User: Which surface does my minibinder cover on its target, a Bacillota protein containing a family 25 carbohydrate binding module?

Target: MFVIKGKQILDDRVDVCPSPAFKGRDVLIRYKGLLAKSGADRVFCHYGYDGWKNINTVEMRREPDGSFVASVPVNGQSEINFCFKDSANNWDNNSGWNWATDIRH

Starting binder: MSKEKIIKIIKELIEVAKTYPVEDAWNISSYYLQKILKATDSYEVKKKILEIIAAIGGYISREGLIKAYKELLKIAKSQ

Predicted starting complex, target first:
């Protein structure tokens, strides 16, 4: 699957669909990075819009393949910004860069 | 992006570092630092921003963020 990520995607640990995002269809964010590989039982997607405005946290659903998935509404104008945490407050922020996906109008 | 806008943004990031939970302060900061990185022609500003992002990818404290941003502000003013 071809996925165009925002600005700082270092590997294929994170998939988004659709990419770019647009209003009328939630974005599915799939995560299989360090927290998942480290055996976290619960992973949360921490996200905001247009430079981390309107910050929200949602618990992701664990998939049979060990990845985690969340459905995120498109409530911004230009981009969705996101990172991940587990229940012990360990964060995966893409080595400080975070992730983003663009919103199309 | 003008030098004055860059300086204004960095001053705002210092206030964000003082007032937000550390992780949210970094998330907001990383967004704006990346915007400055793409917009500035200053090698010294770019270099410092890359150093800050690399350090945060490991570990950072509130005090560390504030110190780093004050150093960046000094650099930006000197350009």
């Amino acid at each position: 699957m071809f996925v165009i990520k925002g600005k700082q995607i270092l590997d294929d640990r994170v998939d988004v669909c659709p990419s770019p995002a647009f209003k009328g269809r939630d974005v599915l964010i799939r995560y299989k990075g360090l927290l998942a590989k480290s055996g976290a039982d619960r992973v949360f997607c921490h996200y905001g819009y247009d430079g981390w405005k309107n910050i929200n946290t949602v618990e992701m659903r664990r998939e049979p393949d060990g990845s985690f998935v969340a459905s995120v509404p498109v409530n911004g104008q230009s981009e969705i910004n996101f990172c991940f945490k587990d229940s012990a407050n360990n964060w995966d922020n893409n080595s400080g860069w975070n992730w983003a996906t663009d919103i199309r109008h | 992006m003008s030098k004055e806008k860059i300086i204004k943004i960095i001053k705002e990031l210092i206030e964000v570092a003082k007032t937000y939970p550390v992780e949210d302060a970094w998330n907001i900061s990383s967004y704006y630092l990346q915007k400055i990185l793409k917009a500035t022609d200053s090698y010294e500003v770019k270099k410092k921003i890359l150093e800050i992002i690399a350090a945060i990818g490991g570990y950072i404290s509130r005090e560390g963020l504030i110190k780093a941003y004050k150093e960046l502000l000094k650099i930006a003013k000197s350009q």

Model: Its second and third helices cover strands and loops bearing target tryptophans W52, W91 and W97. All structures and outcomes here are computed, with no experimental confirmation.

User: Taking the best design so far as the reference, is E23L/N27F/K35R an improvement or a regression?

Model: A large predicted regression, with no reliable pose. Binder E23 originally rests on target W91, N27 hydrogen-bonds to target W52 and N98, and K35 grazes target E79. Phenylalanine lacks asparagine's polar amide, but no swap is isolated.

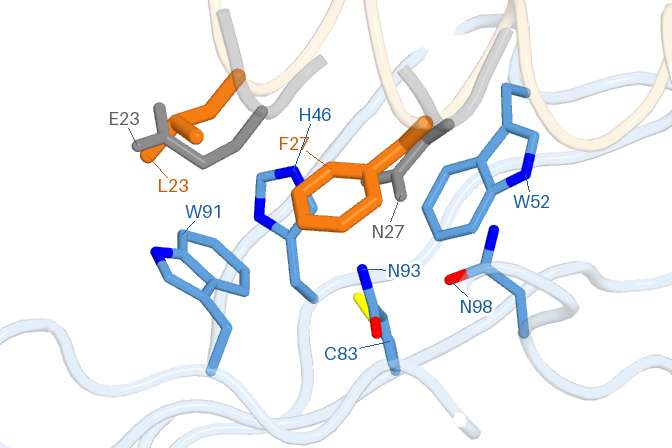
N27F and E23L near target W52, W91 and N98, with old side chains gray, new ones orange and target residues blue. Throughout, dashed lines are the polar contacts of just the one model drawn; only those that persist from model to model count as bonds in the text.

User: What's the binding outcome of Y31I?

Model: A large predicted reduction. Binder Y31 lies against target G51, and the variant has no dependable placement. A flat ring may fit against glycine's exposed backbone better than branched isoleucine.

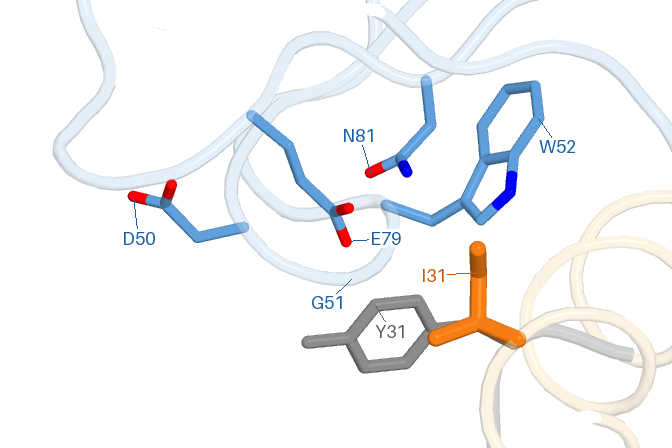
Y31I near target G51 and E79.

User: Is it true, as my colleague thinks, that Y31Q/G57N binds more poorly?

Model: Yes, far more poorly in the prediction, which finds no convincing pose. Losing the ring may hurt, as may adding bulk at binder G57, which skims target S95 and G96.

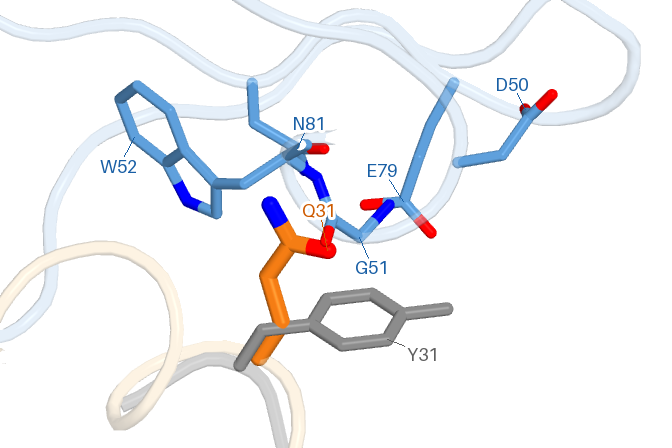
Y31Q overlaid on the reference pose, near target G51 and E79.

User: Does W26Q leave binding unchanged?

Model: No, predicted binding rises sharply, making this the reference. Binder W26 touches target G96 and hydrogen-bonds to its backbone, whereas glutamine makes no lasting contact. However, binder I28 now meets target W52, I53 meets target G96, and I56 forms a backbone hydrogen bond with target N93. Removing bulk may let these helices settle closer.

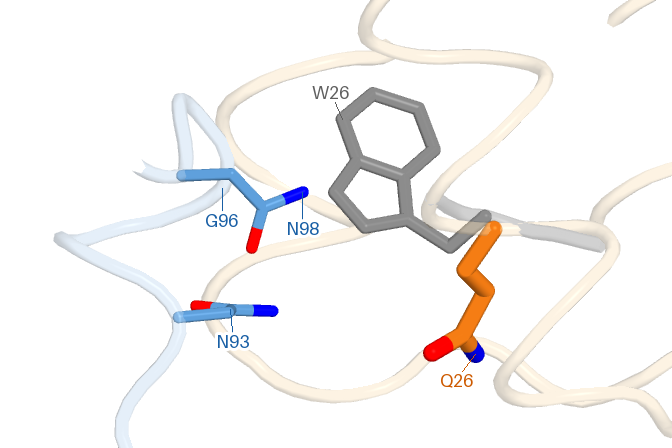
W26Q near target N93, G96 and N98.

User: Would ordering N27Q/Y31L/Q34K give me a better binder?

Model: No, a much worse one is predicted, with uncertain docking. In the reference, binder N27 hydrogen-bonds to target W52 and N98, Y31 to target E79, and Q34 to target W97's backbone. Disturbing any of these along helix 2 could be responsible.

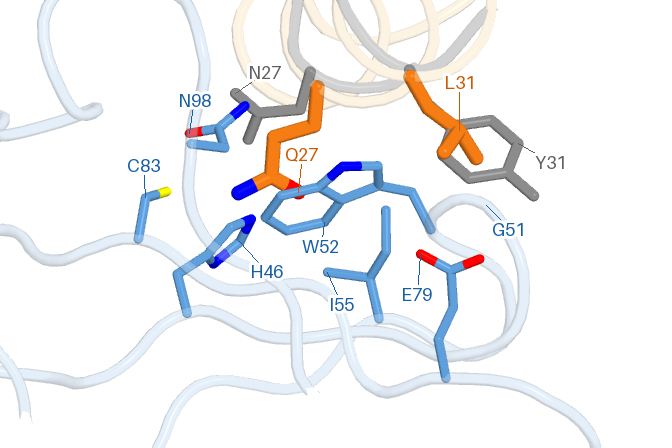
Y31L and N27Q overlaid on the reference pose, near target W52, E79 and N98.

User: Is S30N/I49V/A55K an improvement or a regression?

Model: A steep computed regression, leaving no settled pose. Binder S30 hydrogen-bonds to target G96's backbone, while I49 and A55 in helix 3 have no regular target partners. Asparagine may be too large for serine's place, though the other swaps could matter indirectly.

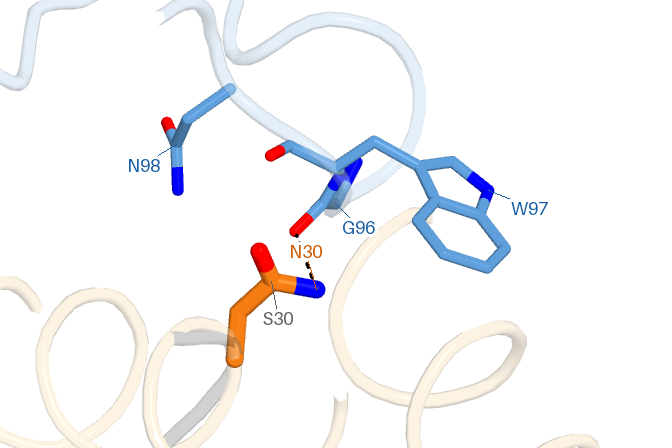
S30N near target G96, W97 and N98.

User: What does I28L do to binding?

Model: It greatly reduces predicted binding. Binder I28 leans on target W52, and with leucine the complex becomes uncertain. Both side chains are hydrophobic and equal in size, so branching probably matters.

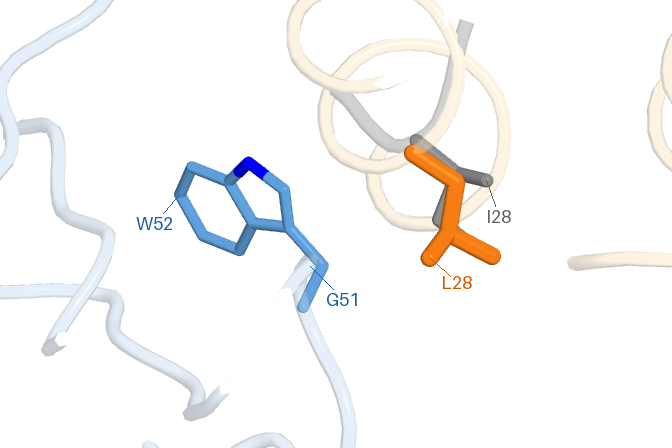
I28L overlaid on the reference pose, near target G51 and W52.

User: My colleague expects I56L to weaken binding. Do you agree?

Model: No, predicted binding is comparable, and the reference stays. Leucine keeps the backbone hydrogen bond with target N93, which plausibly depends little on side-chain shape. Its packing against target G96 disappears, as does that of binder Y31 against target E79 and Y59 against target W91, without evident cost.

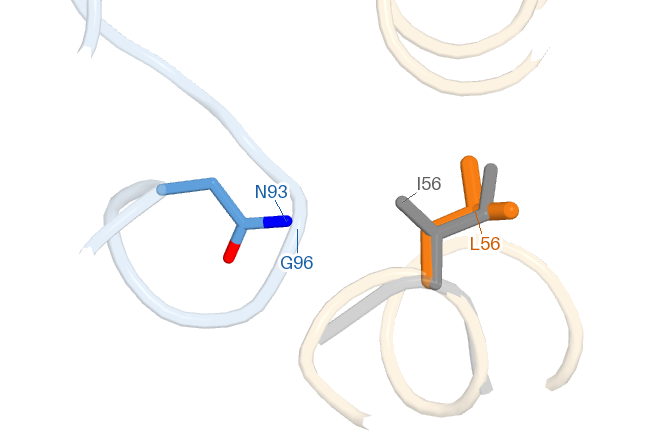
I56L near target N93 and G96.

User: Does D24N/N27D leave binding unchanged?

Model: No, modelled binding falls sharply. The hydrogen bond to target H46 follows the carboxylate from binder position 24 to 27, which loses its bond to target N98. Binder I28 and Y31 also lose packing against target W52 and E79, respectively. The charge's location may therefore matter.

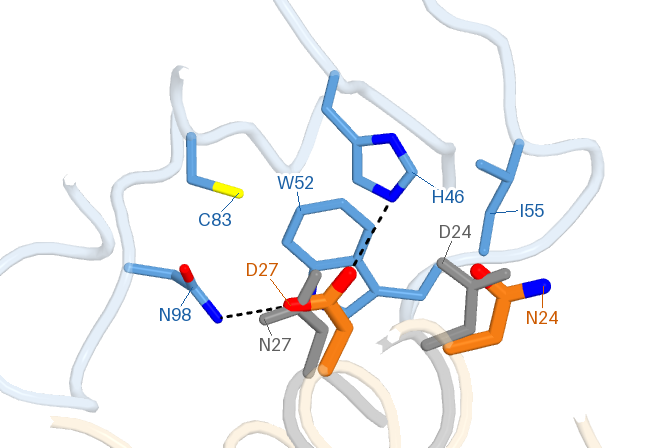
N27D and D24N near target H46, W52 and N98.

User: Would Y31L/Q34S give me a better binder?

Model: No, it is predicted to be far worse, with no trustworthy pose. Leucine cannot reproduce tyrosine's hydrogen bond to target E79, and serine may be too short to reach target W97 as glutamine does.

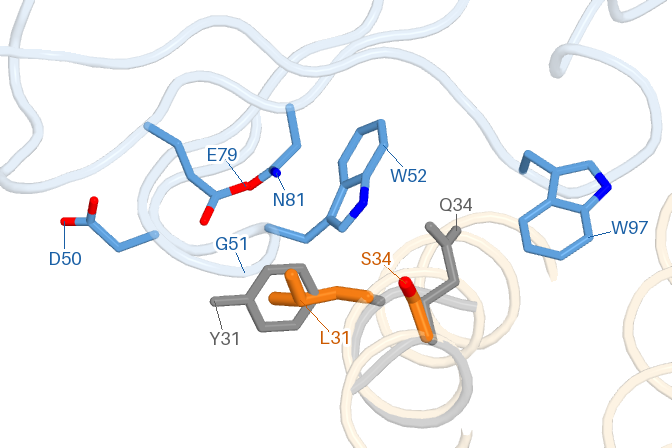
Y31L and Q34S overlaid on the reference pose, near target G51, E79 and W97.

User: Is D24N/I28L/L37H a step forward or back?

Model: A long step back in predicted binding. Binder position 24 loses its bond to target H46, position 28 only brushes target W52, and position 37 leaves target W97. A new hydrogen bond from binder S30 to target W97's backbone apparently cannot compensate.

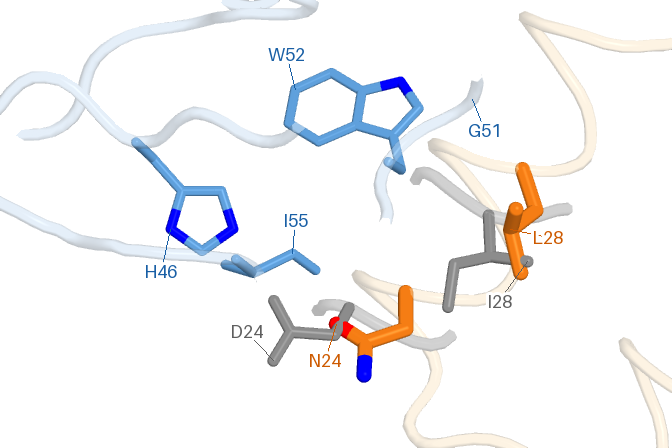
D24N and I28L near target H46, W52 and I55.

User: What's the outcome of N27P/Y59Q?

Model: A predicted improvement, and the new reference. Proline stays against target W52 but gives up asparagine's hydrogen bonds. In a binder loop, Q59 keeps tyrosine's contact with target W91 but loses target N93. Binder E23 gains a backbone hydrogen bond with target H46, and Y31 replaces I28 against target W52. Proline's ring may suit that tryptophan, though neither swap is tested alone.

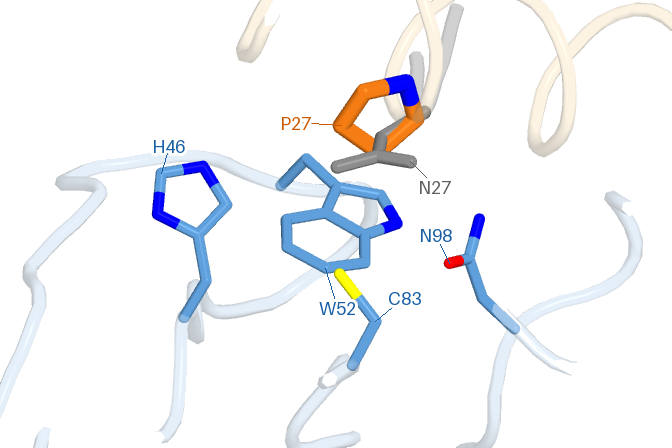
N27P near target H46, W52 and N98.

User: My colleague suspects P27V/Q34F binds more poorly. Is that so?

Model: Yes, predicted binding is much weaker. Valine still touches target W52 and adds a backbone hydrogen bond, but binder E23 loses its bond with target H46. Phenylalanine keeps contact with target W97 yet cannot hydrogen-bond like glutamine, suggesting that packing alone is insufficient there.

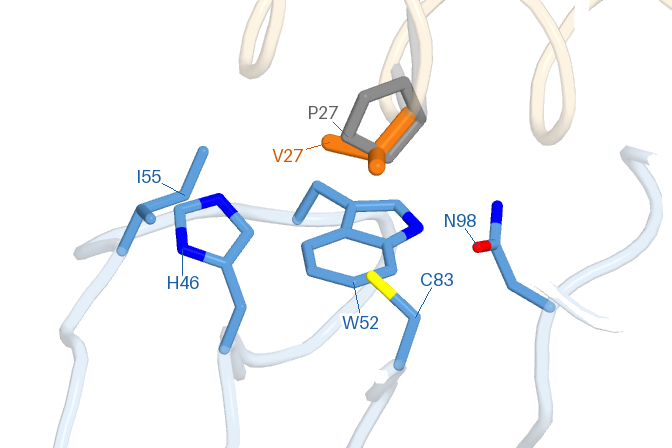
P27V near target H46 and W52.

User: Is binding unchanged by P21V/Q26W/Y69L?

Model: No, computed binding goes up, and this becomes the reference. Unlike glutamine, the restored binder W26 rests on target W91, rather than its original partner, target G96. Binder Q59 gains a hydrogen bond to target W91's backbone, while E23 loses its bond with target H46. Tryptophan's value may depend on its surroundings, but the swaps at loop position 21 and helix 4 position 69 could contribute despite lacking persistent target contacts.

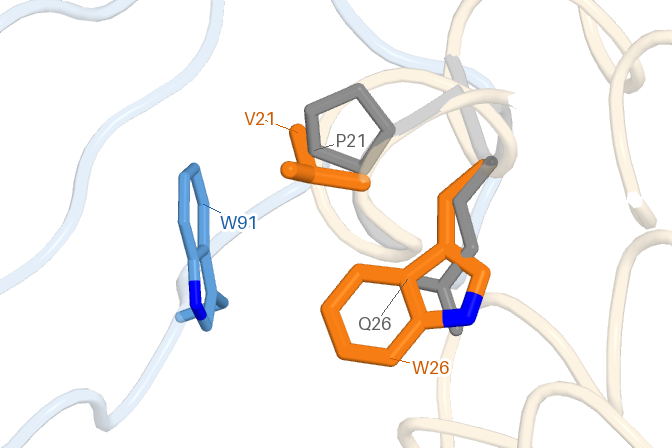
Q26W and P21V, shown with target W91.

User: Would ordering Y31I/I53V get me a better binder?

Model: No, expect a far worse one, whose predicted placement is unreliable. Binder Y31 contacts target G51, W52 and E79, while I53 covers target G96 and W97. Isoleucine removes the ring and hydroxyl, and valine shortens the reach. The earlier Y31I result makes that swap the likelier cause.

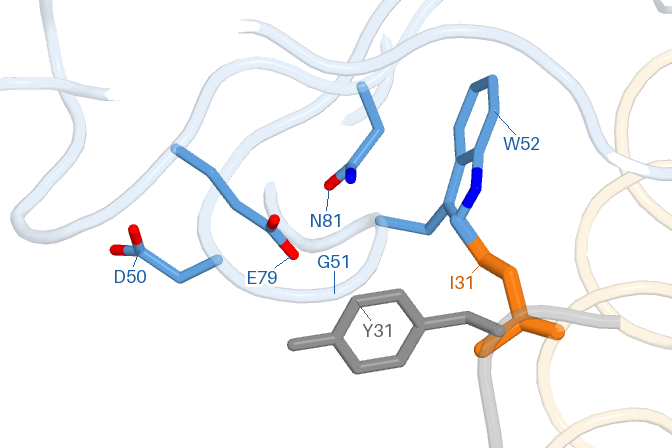
Y31I near target G51, W52 and E79.

User: Is S30N/Y31R/I56P an improvement or a regression?

Model: A large predicted regression, without a credible pose. Asparagine may disrupt serine's bond to target G96, arginine may fit tyrosine's site poorly despite target E79's opposite charge, and proline may distort the backbone near target N93. These effects cannot be separated.

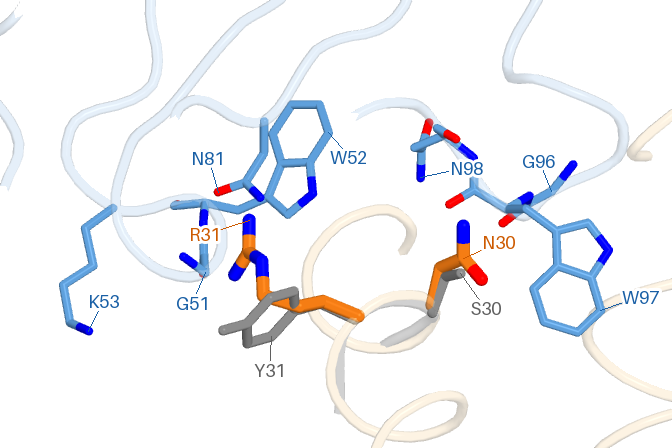
Y31R and S30N overlaid on the reference pose, near target G51, W52 and G96.

User: Which design is best overall?

Model: The one carrying P21V/N27P/Y59Q/Y69L, with W26 restored, is predicted to bind far better than the start.

Final binder: MSKEKIIKIIKELIEVAKTYVVEDAWPISSYYLQKILKATDSYEVKKKILEIIAAIGGQISREGLIKALKELLKIAKSQ

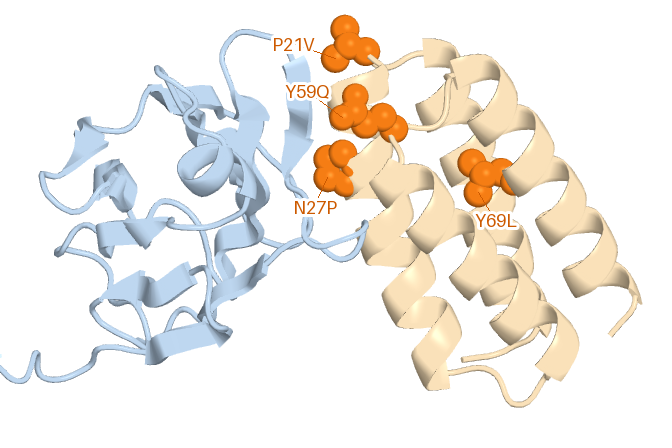
The final complex, with the target pale blue, the binder pale orange and side chains differing from the start as orange spheres.

User: What does this target want from a binder?

Model: The predictions favor covering its tryptophans: binder E23, W26 and Q59 against target W91, P27 and Y31 against target W52, and aliphatic L37, L50 and I53 against target W97.

Around that packing, they favor hydrogen bonds: an acid at binder position 24 for target H46, a small serine at 30 and a glutamine at 34 for the target's G96 and W97 backbone, and tyrosine at 31 for target E79. Binder position 56 accepts isoleucine or leucine beside target N93.

They disfavor I28L where tested and every variant replacing binder Y31. Changing binder D24, S30 or Q34 also looks risky, although that evidence comes only from combined swaps.